# Reshaping an antibody against an L7Ae family protein

The target is a ribosomal L7Ae/L30e/S12e/Gadd45 family protein from Savagea, possibly just one domain of it. The site lies along a helix and the loop leading into it, beside neighbouring strands and a second helix. Our binder is an antibody Fv, with each chain numbered sequentially. All structures and binding outcomes here are predicted, and none is measured.

Target: MSYEKVAKANQTIIGIKQTLKTIRAGKAVEIVIAHDADANLLLPILEEANKRQLPVTYVESKKALGEAAGIQVAASIVTLIE

Starting design: VH: QVQLVQSGAEVKKPGSSVKVSCKASGGSISNQLISWVRQAPGQGLEWMGWIIPKNNTTNYAQKFQGRVIITADESSNTAYMELNSLKSEDTAVYYCAKLSYELNYRKGTADIHGLDIWGQGTMVTVSS VL: DIVLTQTPLSLPVSLGDQASISCRSSQSLQDSNGDNQLHWYLQKPGQSPKLLIYKASNRASGVPDRFSGSGSGTDFTLKISRVEAEDLGVYFCSQTLNLLALTFGAGTKLELK

This is the structural model for those sequences.
Amino acid sequence: MSYEKVAKANQTIIGIKQTLKTIRAGKAVEIVIAHDADANLLLPILEEANKRQLPVTYVESKKALGEAAGIQVAASIVTLIE
Amino acid sequence: QVQLVQSGAEVKKPGSSVKVSCKASGGSISNQLISWVRQAPGQGLEWMGWIIPKNNTTNYAQKFQGRVIITADESSNTAYMELNSLKSEDTAVYYCAKLSYELNYRKGTADIHGLDIWGQGTMVTVSS
Amino acid sequence: DIVLTQTPLSLPVSLGDQASISCRSSQSLQDSNGDNQLHWYLQKPGQSPKLLIYKASNRASGVPDRFSGSGSGTDFTLKISRVEAEDLGVYFCSQTLNLLALTFGAGTKLELK
């Protein structure tokens, strides 16, 4: 279900720096995080998402998340925007 | 420096629940990550879950999903771990521990130093 | 889950000996910062665990310099240059690469011969 939402999204943002910018700009609607994401990337995102009360959804793997986002590499975090 | 003090030992019957408290002093728990780890007699350490109290963000180990509830009360500076449907195998010392980490806002990363502060442990004995 | 395998499980020593404890991970513990997310703890009898070494090689505050950690990726070692009585207990390695599935090694008991 959550992989399907990523795959069907009109616009997504991938990567920690762009995700943080998008959250701070008030443009993010949901954050999808791989369950095997590295901890050093996870903690900053949880901090920012909490400040904005954004929904955070966990999915099982970086590999599957990257595939759902339509990229050739694993993705630890995918940010959904309108 | 933060210190963590836990509630006292408990003896419980199978099928009941236990709620262990972990009170912090010397600093607020609100922006901390408080982890719960247990140790059965003569055994190793087993992670149960954690909470970041400020946002009530929790994550539970798969083994305990559905049986453990981790909460926090920021006004009393206390985290709680409740374990339901107790079995004799749940006899253990239960620890709370704080993750040491610092955020690097410029890089968007965290510098993680492990569980640096541990409570004294709470013995929970489950027997009929 | 990331499996941490410690060897030996029991390490009998005499006071003054050098001790060496190994922790091997089922996958690399190096994160995207280049840090090895492997930490060492000592649990003395009747006490809670205490952090000794973080990120493979950094001594925690107040830890004597006879303790040292080394290694990277999947292979890590804790060394004690001259064992003292206060060093006896169980040593655990732990990983924080995956905070959604924290794991510990089974422990190494450092005990007198």
């Amino acid at each position: 279900m959550s992989y399907e939402k990523v795959a069907k999204a009109n616009q997504t943002i991938i990567g920690i720096k762009q995700t943080l910018k998008t959250i701070r700009a008030g443009k993010a609607v949901e954050i999808v995080i791989a369950h095997d994401a590295d901890a050093n990337l996870l903690l900053p995102i949880l901090e920012e998402a909490n400040k904005r009360q954004l929904p955070v959804t966990y999915v099982e793997s970086k590999k599957a998340l990257g595939e759902a986002a339509g990229i050739q590499v694993a993705a630890s975090i995918v940010t959904l925007i309108e | 420096q933060v210190q963590l003090v836990q509630s006292g030992a408990e003896v419980k019957k199978p099928g009941s629940s236990v709620k262990v408290s972990c009170k912090a002093s010397g600093g607020s728990i609100s922006n901390q990550l408080i982890s719960w780890v247990r140790q059965a007699p003569g055994q190793g350490l087993e992670w149960m879950g954690w909470i970041i109290p400020k946002n009530n963000t929790t994550n539970y180990a798969q083994k305990f999903q559905g049986r453990v509830i981790i909460t926090a009360d920021e006004s009393s500076n206390t985290a709680y771990m409740e374990l339901n449907s107790l079995k004799s195998e749940d006899t253990a010392v239960y620890y709370c521990a704080k993750l040491s980490y610092e955020l690097n806002y410029r890089k968007g990363t965290a510098d993680i130093h492990g569980l640096d502060i541990w409570g004294q442990g709470t013995m929970v004995t489950v027997s009929s | 889950d990331i499996v941490l395998t410690q060897t030996p499980l029991s390490l009998p020593v005499s006071l003054g000996d050098q001790a060496s404890i190994s922790c091997r991970s089922s996958q690399s513990l190096q994160d995207s910062n280049g840090d090895n997310q492997l930490h060492w703890y000592l649990q003395k009898p009747g006490q809670s665990p205490k952090l000794l070494i973080y990120k493979a090689s950094n001594r925690a505050s107040g830890v004597p310099d006879r303790f040292s950690g080394s290694g990277s990726g999947t292979d890590f070692t804790l060394k004690i240059s001259r064992v003292e009585a206060e060093d006896l207990g169980v040593y655990f390695c732990s990983q924080t690469l995956n905070l959604l599935a924290l794991t510990f090694g089974a422990g190494t008991k450092l005990e007198l011969k």

## Mutant 1

With leucine in place of light Asn33, predicted binding is essentially unchanged. Asparagine only grazes target Asn40, and leucine packs against it to no evident benefit. We keep the starting design.

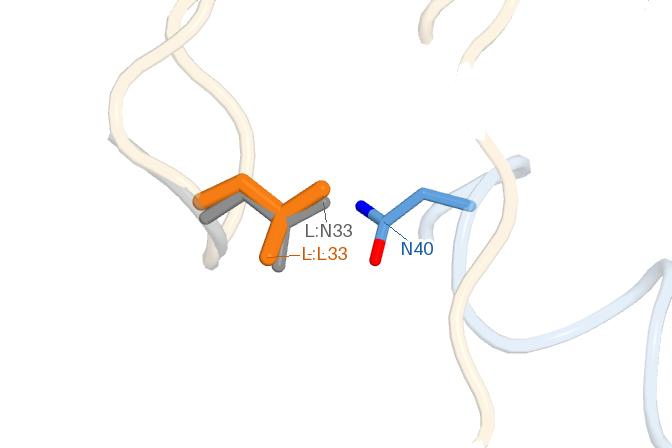
Leucine in place of light Asn33 beside target Asn40, with the old side chain gray, the new one orange and target residues blue. Only one of the repeated predictions is pictured each time, with dashes for its possible hydrogen bonds; the discussion ignores those that don't recur across predictions.

## Mutant 2

With valine, isoleucine and tryptophan in place of heavy Tyr101, Leu103 and Thr109, respectively, the antibody is predicted to engage less strongly. Tyr101 and Leu103 normally cover target Leu43, so disturbing them may be costly. The mutant has no reliable pose, however, and no single swap can be blamed.

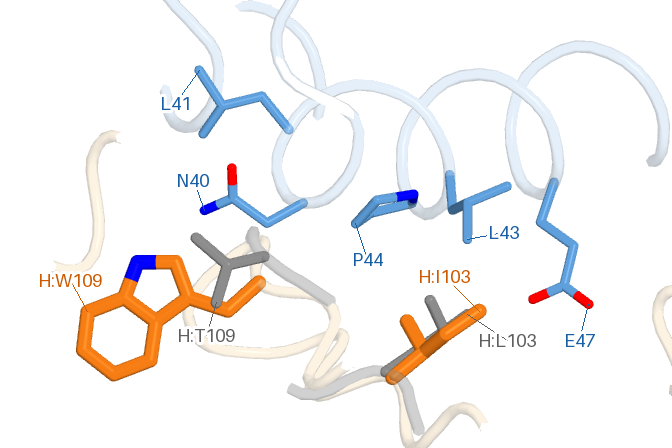
Isoleucine and tryptophan in place of heavy Leu103 and Thr109, near target Asn40, Leu43 and Glu47.

## Mutant 3

Tyrosine in place of heavy Thr109 gives an expected affinity matching the starting design's. Both side chains merely brush target Asn40 and Pro44, so the ring finds little to do.

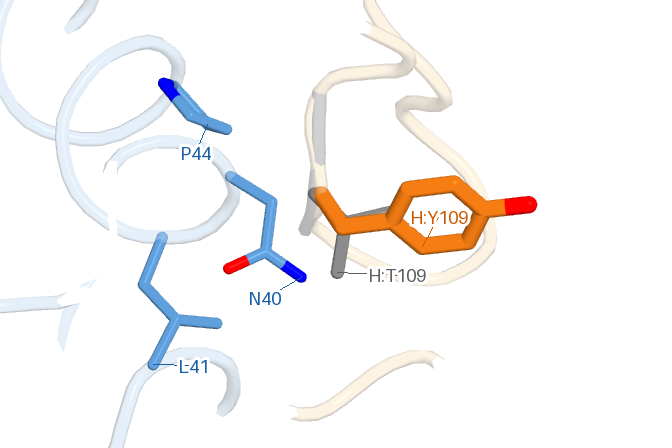
Tyrosine in place of heavy Thr109, near target Asn40, Leu41 and Pro44.

## Mutant 4

With leucine in place of heavy Ile52, the modelled interaction is strengthened. Isoleucine hardly reaches target Leu43, whereas leucine packs against target Leu46, Glu47 and Asn50. Heavy Trp50 also settles onto target Leu46 and heavy Asn55 gains hydrogen bonds, though heavy Leu103 leaves target Leu43. Moving the branch one carbon outward probably seats CDR-H2 better on the helix. This becomes the best design so far.

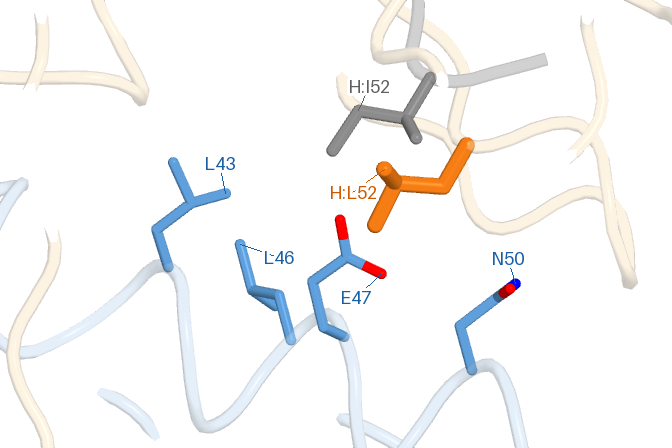
Leucine in place of heavy Ile52, near target Leu46, Glu47 and Asn50.

## Mutant 5

With aspartate in place of heavy Gly108, phenylalanine in place of light Ser32 and glycine in place of light Asn98, predicted binding is about the same. Aspartate forms a salt bridge with target Arg24, and phenylalanine packs on target Asp38 and Leu41. But hydrogen bonds to target Asn40 and His35 go, as does heavy Tyr105's packing on target Arg24. Gains and losses may cancel, and we keep mutant 4.

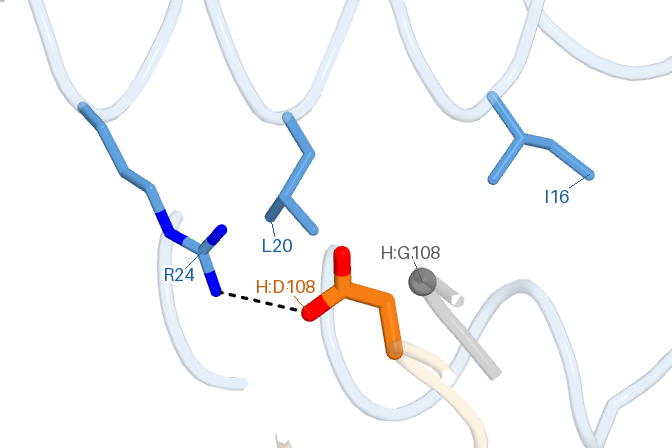
Aspartate in place of heavy Gly108, near target Ile16, Leu20 and Arg24.

## Mutant 6

With methionine and threonine in place of heavy Trp50 and Leu52, and arginine in place of light Asp31, the antibody is predicted to engage far less strongly. Both heavy positions lose their packing on target Leu46. Uncovering that hydrophobic side chain plausibly outweighs arginine's new hydrogen bond to target Asn40.

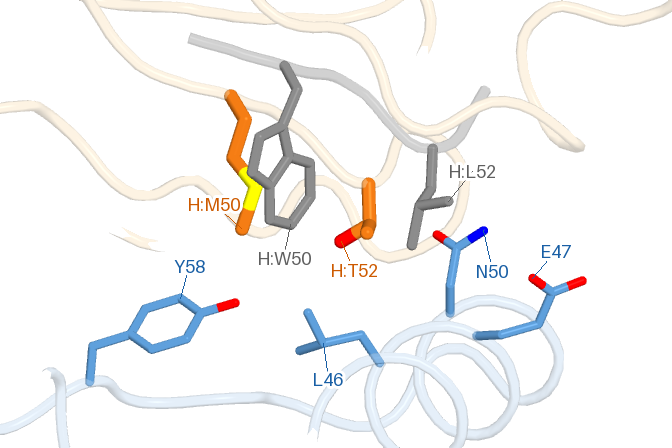
Methionine and threonine in place of heavy Trp50 and Leu52, near target Leu46, Asn50 and Tyr58.

## Mutant 7

Isoleucine and serine in place of heavy Leu52 and Asn55, with isoleucine in place of light Leu102, decrease the expected affinity. Heavy 52 loses its packing again, and serine drops the hydrogen bonds to target Asn50 and Gln53. Light 102 has no stable contact either way, so I suspect CDR-H2.

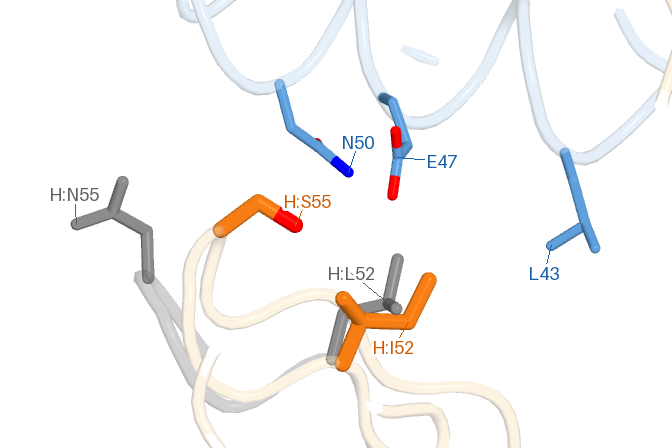
Isoleucine and serine in place of heavy Leu52 and Asn55, near target Glu47 and Asn50, with the old binder laid onto the new pose.

## Mutant 8

With aspartate, glycine and phenylalanine in place of heavy Asn31, Asn55 and Gly108, the modelled interaction is strengthened. Phenylalanine packs on target Lys17 and Leu20, a surface that glycine only skims. Heavy Gly55 gives up the side-chain contacts but keeps a backbone hydrogen bond to target Asn50, and heavy Asn56 adds another. Heavy 31 stays clear of the target. The ring is a tempting explanation, but it is never tested alone. We carry all three swaps forward.

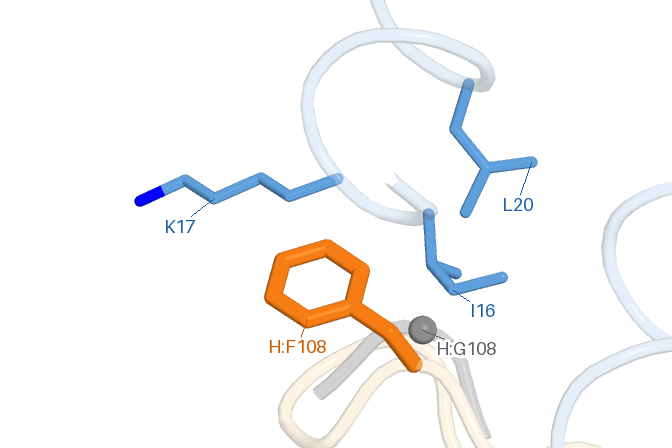
Phenylalanine in place of heavy Gly108, near target Ile16, Lys17 and Leu20.

## Mutant 9

With glycine in place of light Ser32, predicted binding is effectively unchanged. Serine's hydrogen bonds to target Asp38 and Asn40 disappear, suggesting that they contribute little. Mutant 8 remains the best design so far.

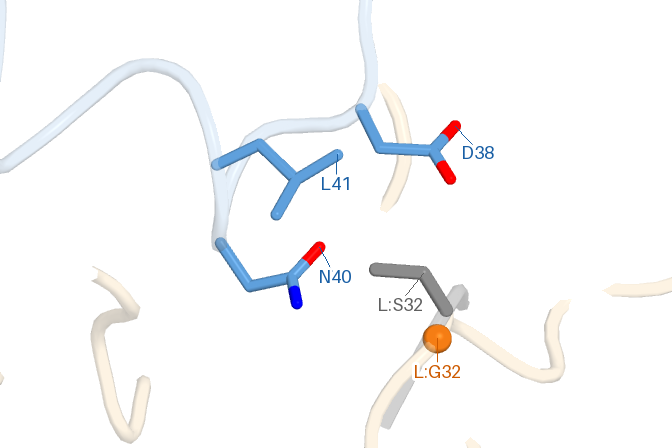
Glycine in place of light Ser32, near target Asp38, Asn40 and Leu41.

## Mutant 10

With isoleucine in place of light Ser32, the antibody is predicted to engage less strongly. It trades those hydrogen bonds for packing on target Leu41. Glycine loses them harmlessly, and phenylalanine is tolerated in mutant 5, so branching close to the backbone may be the trouble.

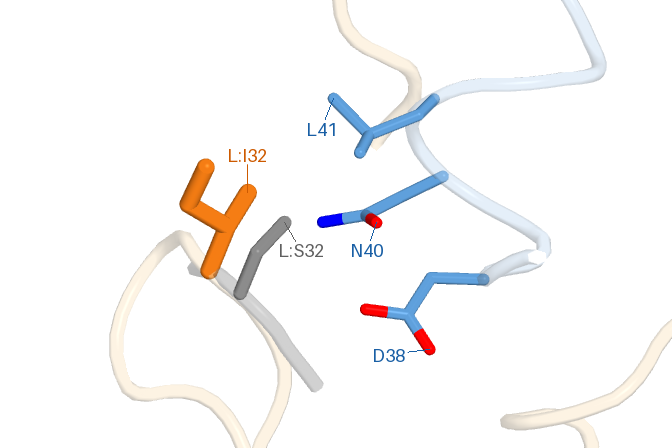
Isoleucine in place of light Ser32, near target Asp38, Asn40 and Leu41.

## Mutant 11

Aspartate in place of heavy Asn59, with proline and aspartate in place of light Ser32 and Asn33, sharply decreases the expected affinity. The original residues contact target Tyr58, Asp38 and Asn40, but the mutant cannot be placed reliably. Proline might distort CDR-L1, or added negative charge might repel target Asp38.

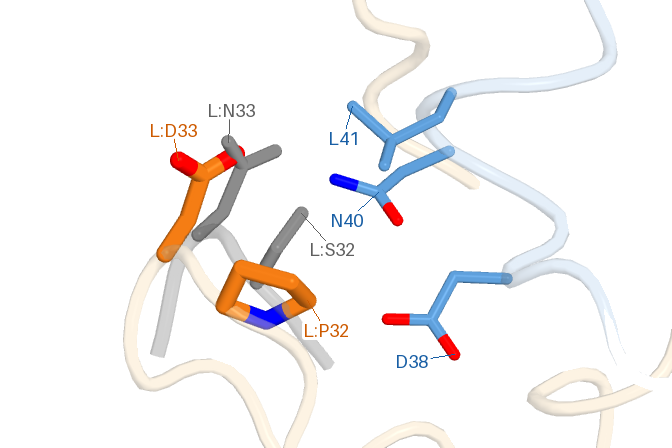
Proline and aspartate in place of light Ser32 and Asn33, near target Asp38 and Asn40, laid onto the earlier design's pose.

## Mutant 12

With arginine in place of light Asn98, the modelled interaction is strengthened. Asparagine hydrogen-bonds to the backbone of target His35. Arginine instead packs on target Asp36, bonds to its backbone and forms a salt bridge with target Asp38. Heavy Thr109 also gains hydrogen bonds to target Asn40. A long, positive side chain seems well suited to this acidic loop, and this is now the best design so far.

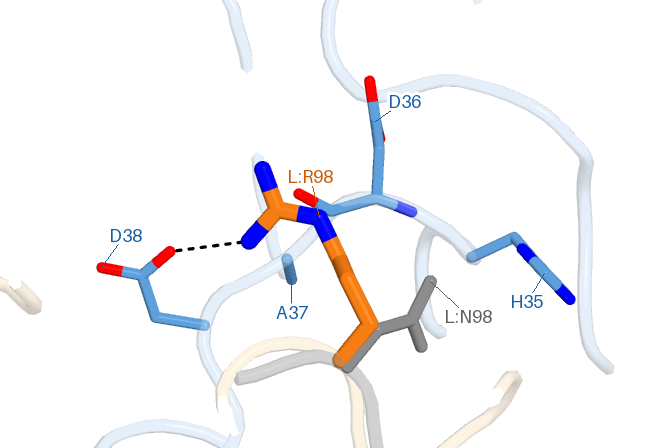
Arginine in place of light Asn98, near target His35, Asp36 and Asp38.

## Mutant 13

With serine in place of heavy Leu52, predicted binding is impaired. Serine hydrogen-bonds to target Asn50 but abandons target Leu46, and heavy residues 55 to 57 lose their backbone bonds to target Asn50. Leucine apparently both covers the helix and positions its own loop.

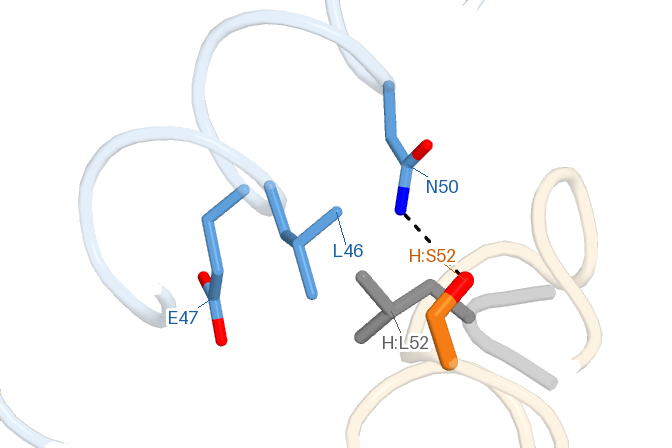
Serine in place of heavy Leu52, near target Leu46, Glu47 and Asn50.

## Mutant 14

With tyrosine in place of light Leu99, the antibody is predicted to engage less strongly. Tyrosine reaches target Ile33, His35, Leu42 and Tyr58 and makes new hydrogen bonds, yet gives up leucine's packing on target Ala39 and Leu43. Heavy Asn56 and Thr109 lose hydrogen bonds too. The ring probably unsettles the fit despite touching more.

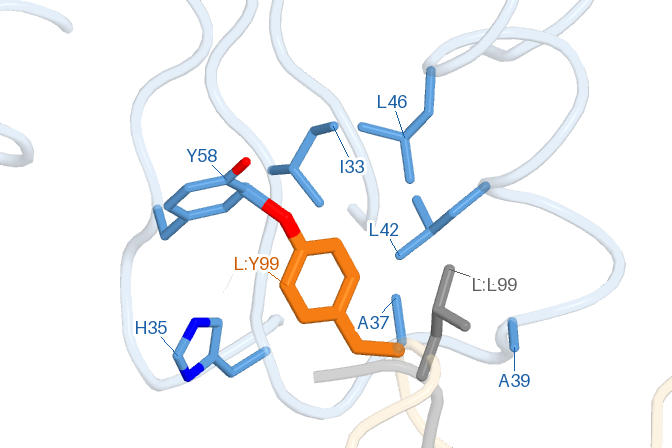
Tyrosine in place of light Leu99, near target His35, Ala39, Leu42 and Tyr58.

## Mutant 15

Methionine in place of heavy Tyr105 leaves the expected affinity level. It retains packing on target Leu20 and Pro44 while losing target Arg24, so a ring seems optional here. We stay with mutant 12.

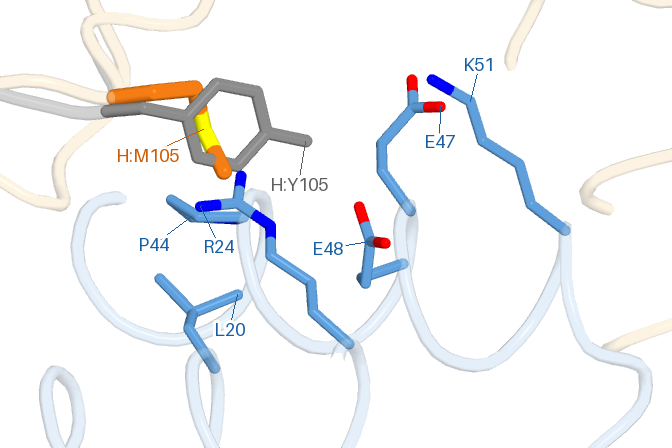
Methionine in place of heavy Tyr105, near target Leu20, Arg24 and Pro44.

## Mutant 16

With tyrosine and glycine in place of heavy Gly55 and Thr109, and aspartate in place of light Arg98, the modelled interaction is greatly weakened. The original residues bond to target Asn50, Asn40 and the acidic loop. No dependable pose emerges, but reversing the charge beside target Asp36 and Asp38 is an obvious suspect.

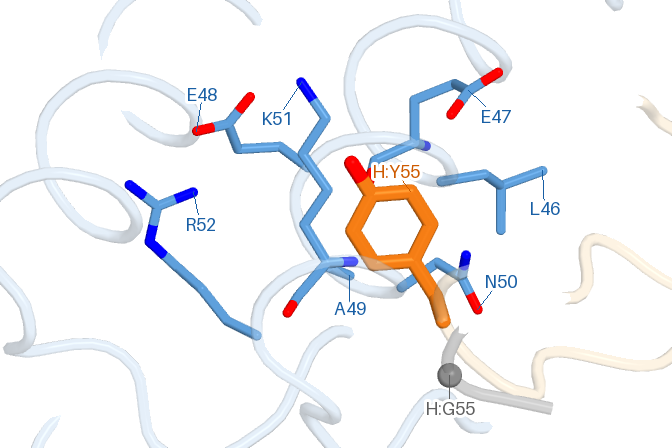
Tyrosine in place of heavy Gly55, near target Glu47, Asn50 and Lys51, laid onto the earlier design's pose.

## Mutant 17

With aspartate in place of light Leu100, predicted binding is impaired. Aspartate keeps contact with target His35 and adds a hydrogen bond, but loses target Leu42 and Tyr58. A carboxylate is presumably a poor partner for this largely nonpolar patch.

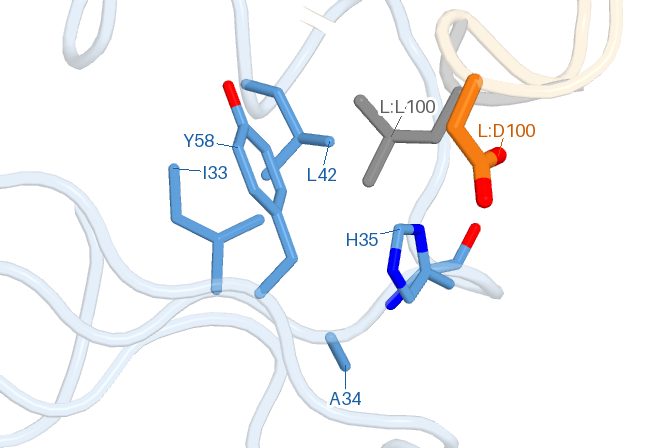
Aspartate in place of light Leu100, near target His35, Leu42 and Tyr58.

## Mutant 18

With methionine in place of light Leu97, the antibody is predicted to engage about as strongly as mutant 12. Packing on target Asp38 and the backbone bond to target Ala39 both survive. Heavy Thr109 loses its bonds to target Asn40, apparently without cost.

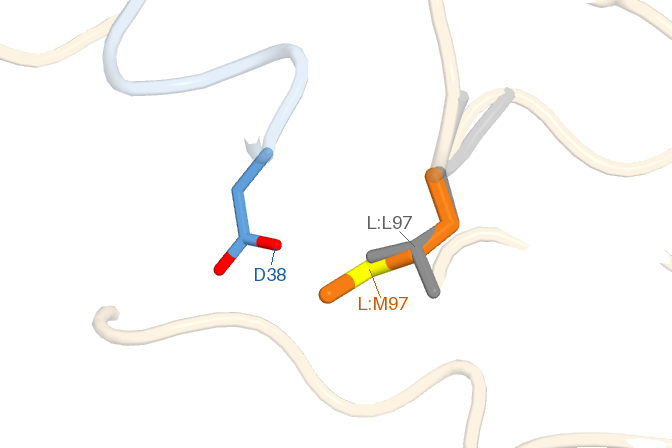
Methionine in place of light Leu97, beside target Asp38.

## What this target wants

Mutant 12 is the best overall, with a confidently modelled interface and far better predicted binding than the starting design. It carries heavy Asp31, Leu52, Gly55 and Phe108, and light Arg98.

Final design: VH: QVQLVQSGAEVKKPGSSVKVSCKASGGSISDQLISWVRQAPGQGLEWMGWILPKGNTTNYAQKFQGRVIITADESSNTAYMELNSLKSEDTAVYYCAKLSYELNYRKFTADIHGLDIWGQGTMVTVSS VL: DIVLTQTPLSLPVSLGDQASISCRSSQSLQDSNGDNQLHWYLQKPGQSPKLLIYKASNRASGVPDRFSGSGSGTDFTLKISRVEAEDLGVYFCSQTLRLLALTFGAGTKLELK

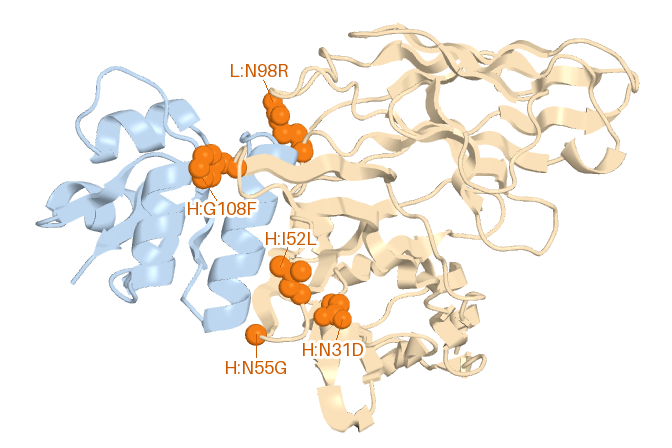
The final complex, with the target pale blue, the binder pale orange and side chains that differ from the start as orange spheres.

The predictions favor hydrophobic cover along the target's helix: leucine at heavy 52 beside Trp50 for target Leu46, leucine at light 99 for target Ala39 and Leu43, and leucine at light 100 for target Leu42 and Tyr58. Heavy Tyr101 and Leu103 also cover target Leu43 and look worth keeping, though they are only changed in combination.

Among polar contacts, the predictions favor arginine at light 98 against target Asp36 and Asp38, and CDR-H2 backbone bonds to target Asn50. Phenylalanine at heavy 108, against target Leu20, is favored as part of a group of swaps.

Heavy 105 and 109 and light 33 and 97 have some latitude. The predictions argue against small polar residues or isoleucine at heavy 52, isoleucine at light 32, tyrosine at light 99, aspartate at light 100 and, less certainly, added negative charge near the target's acidic loop.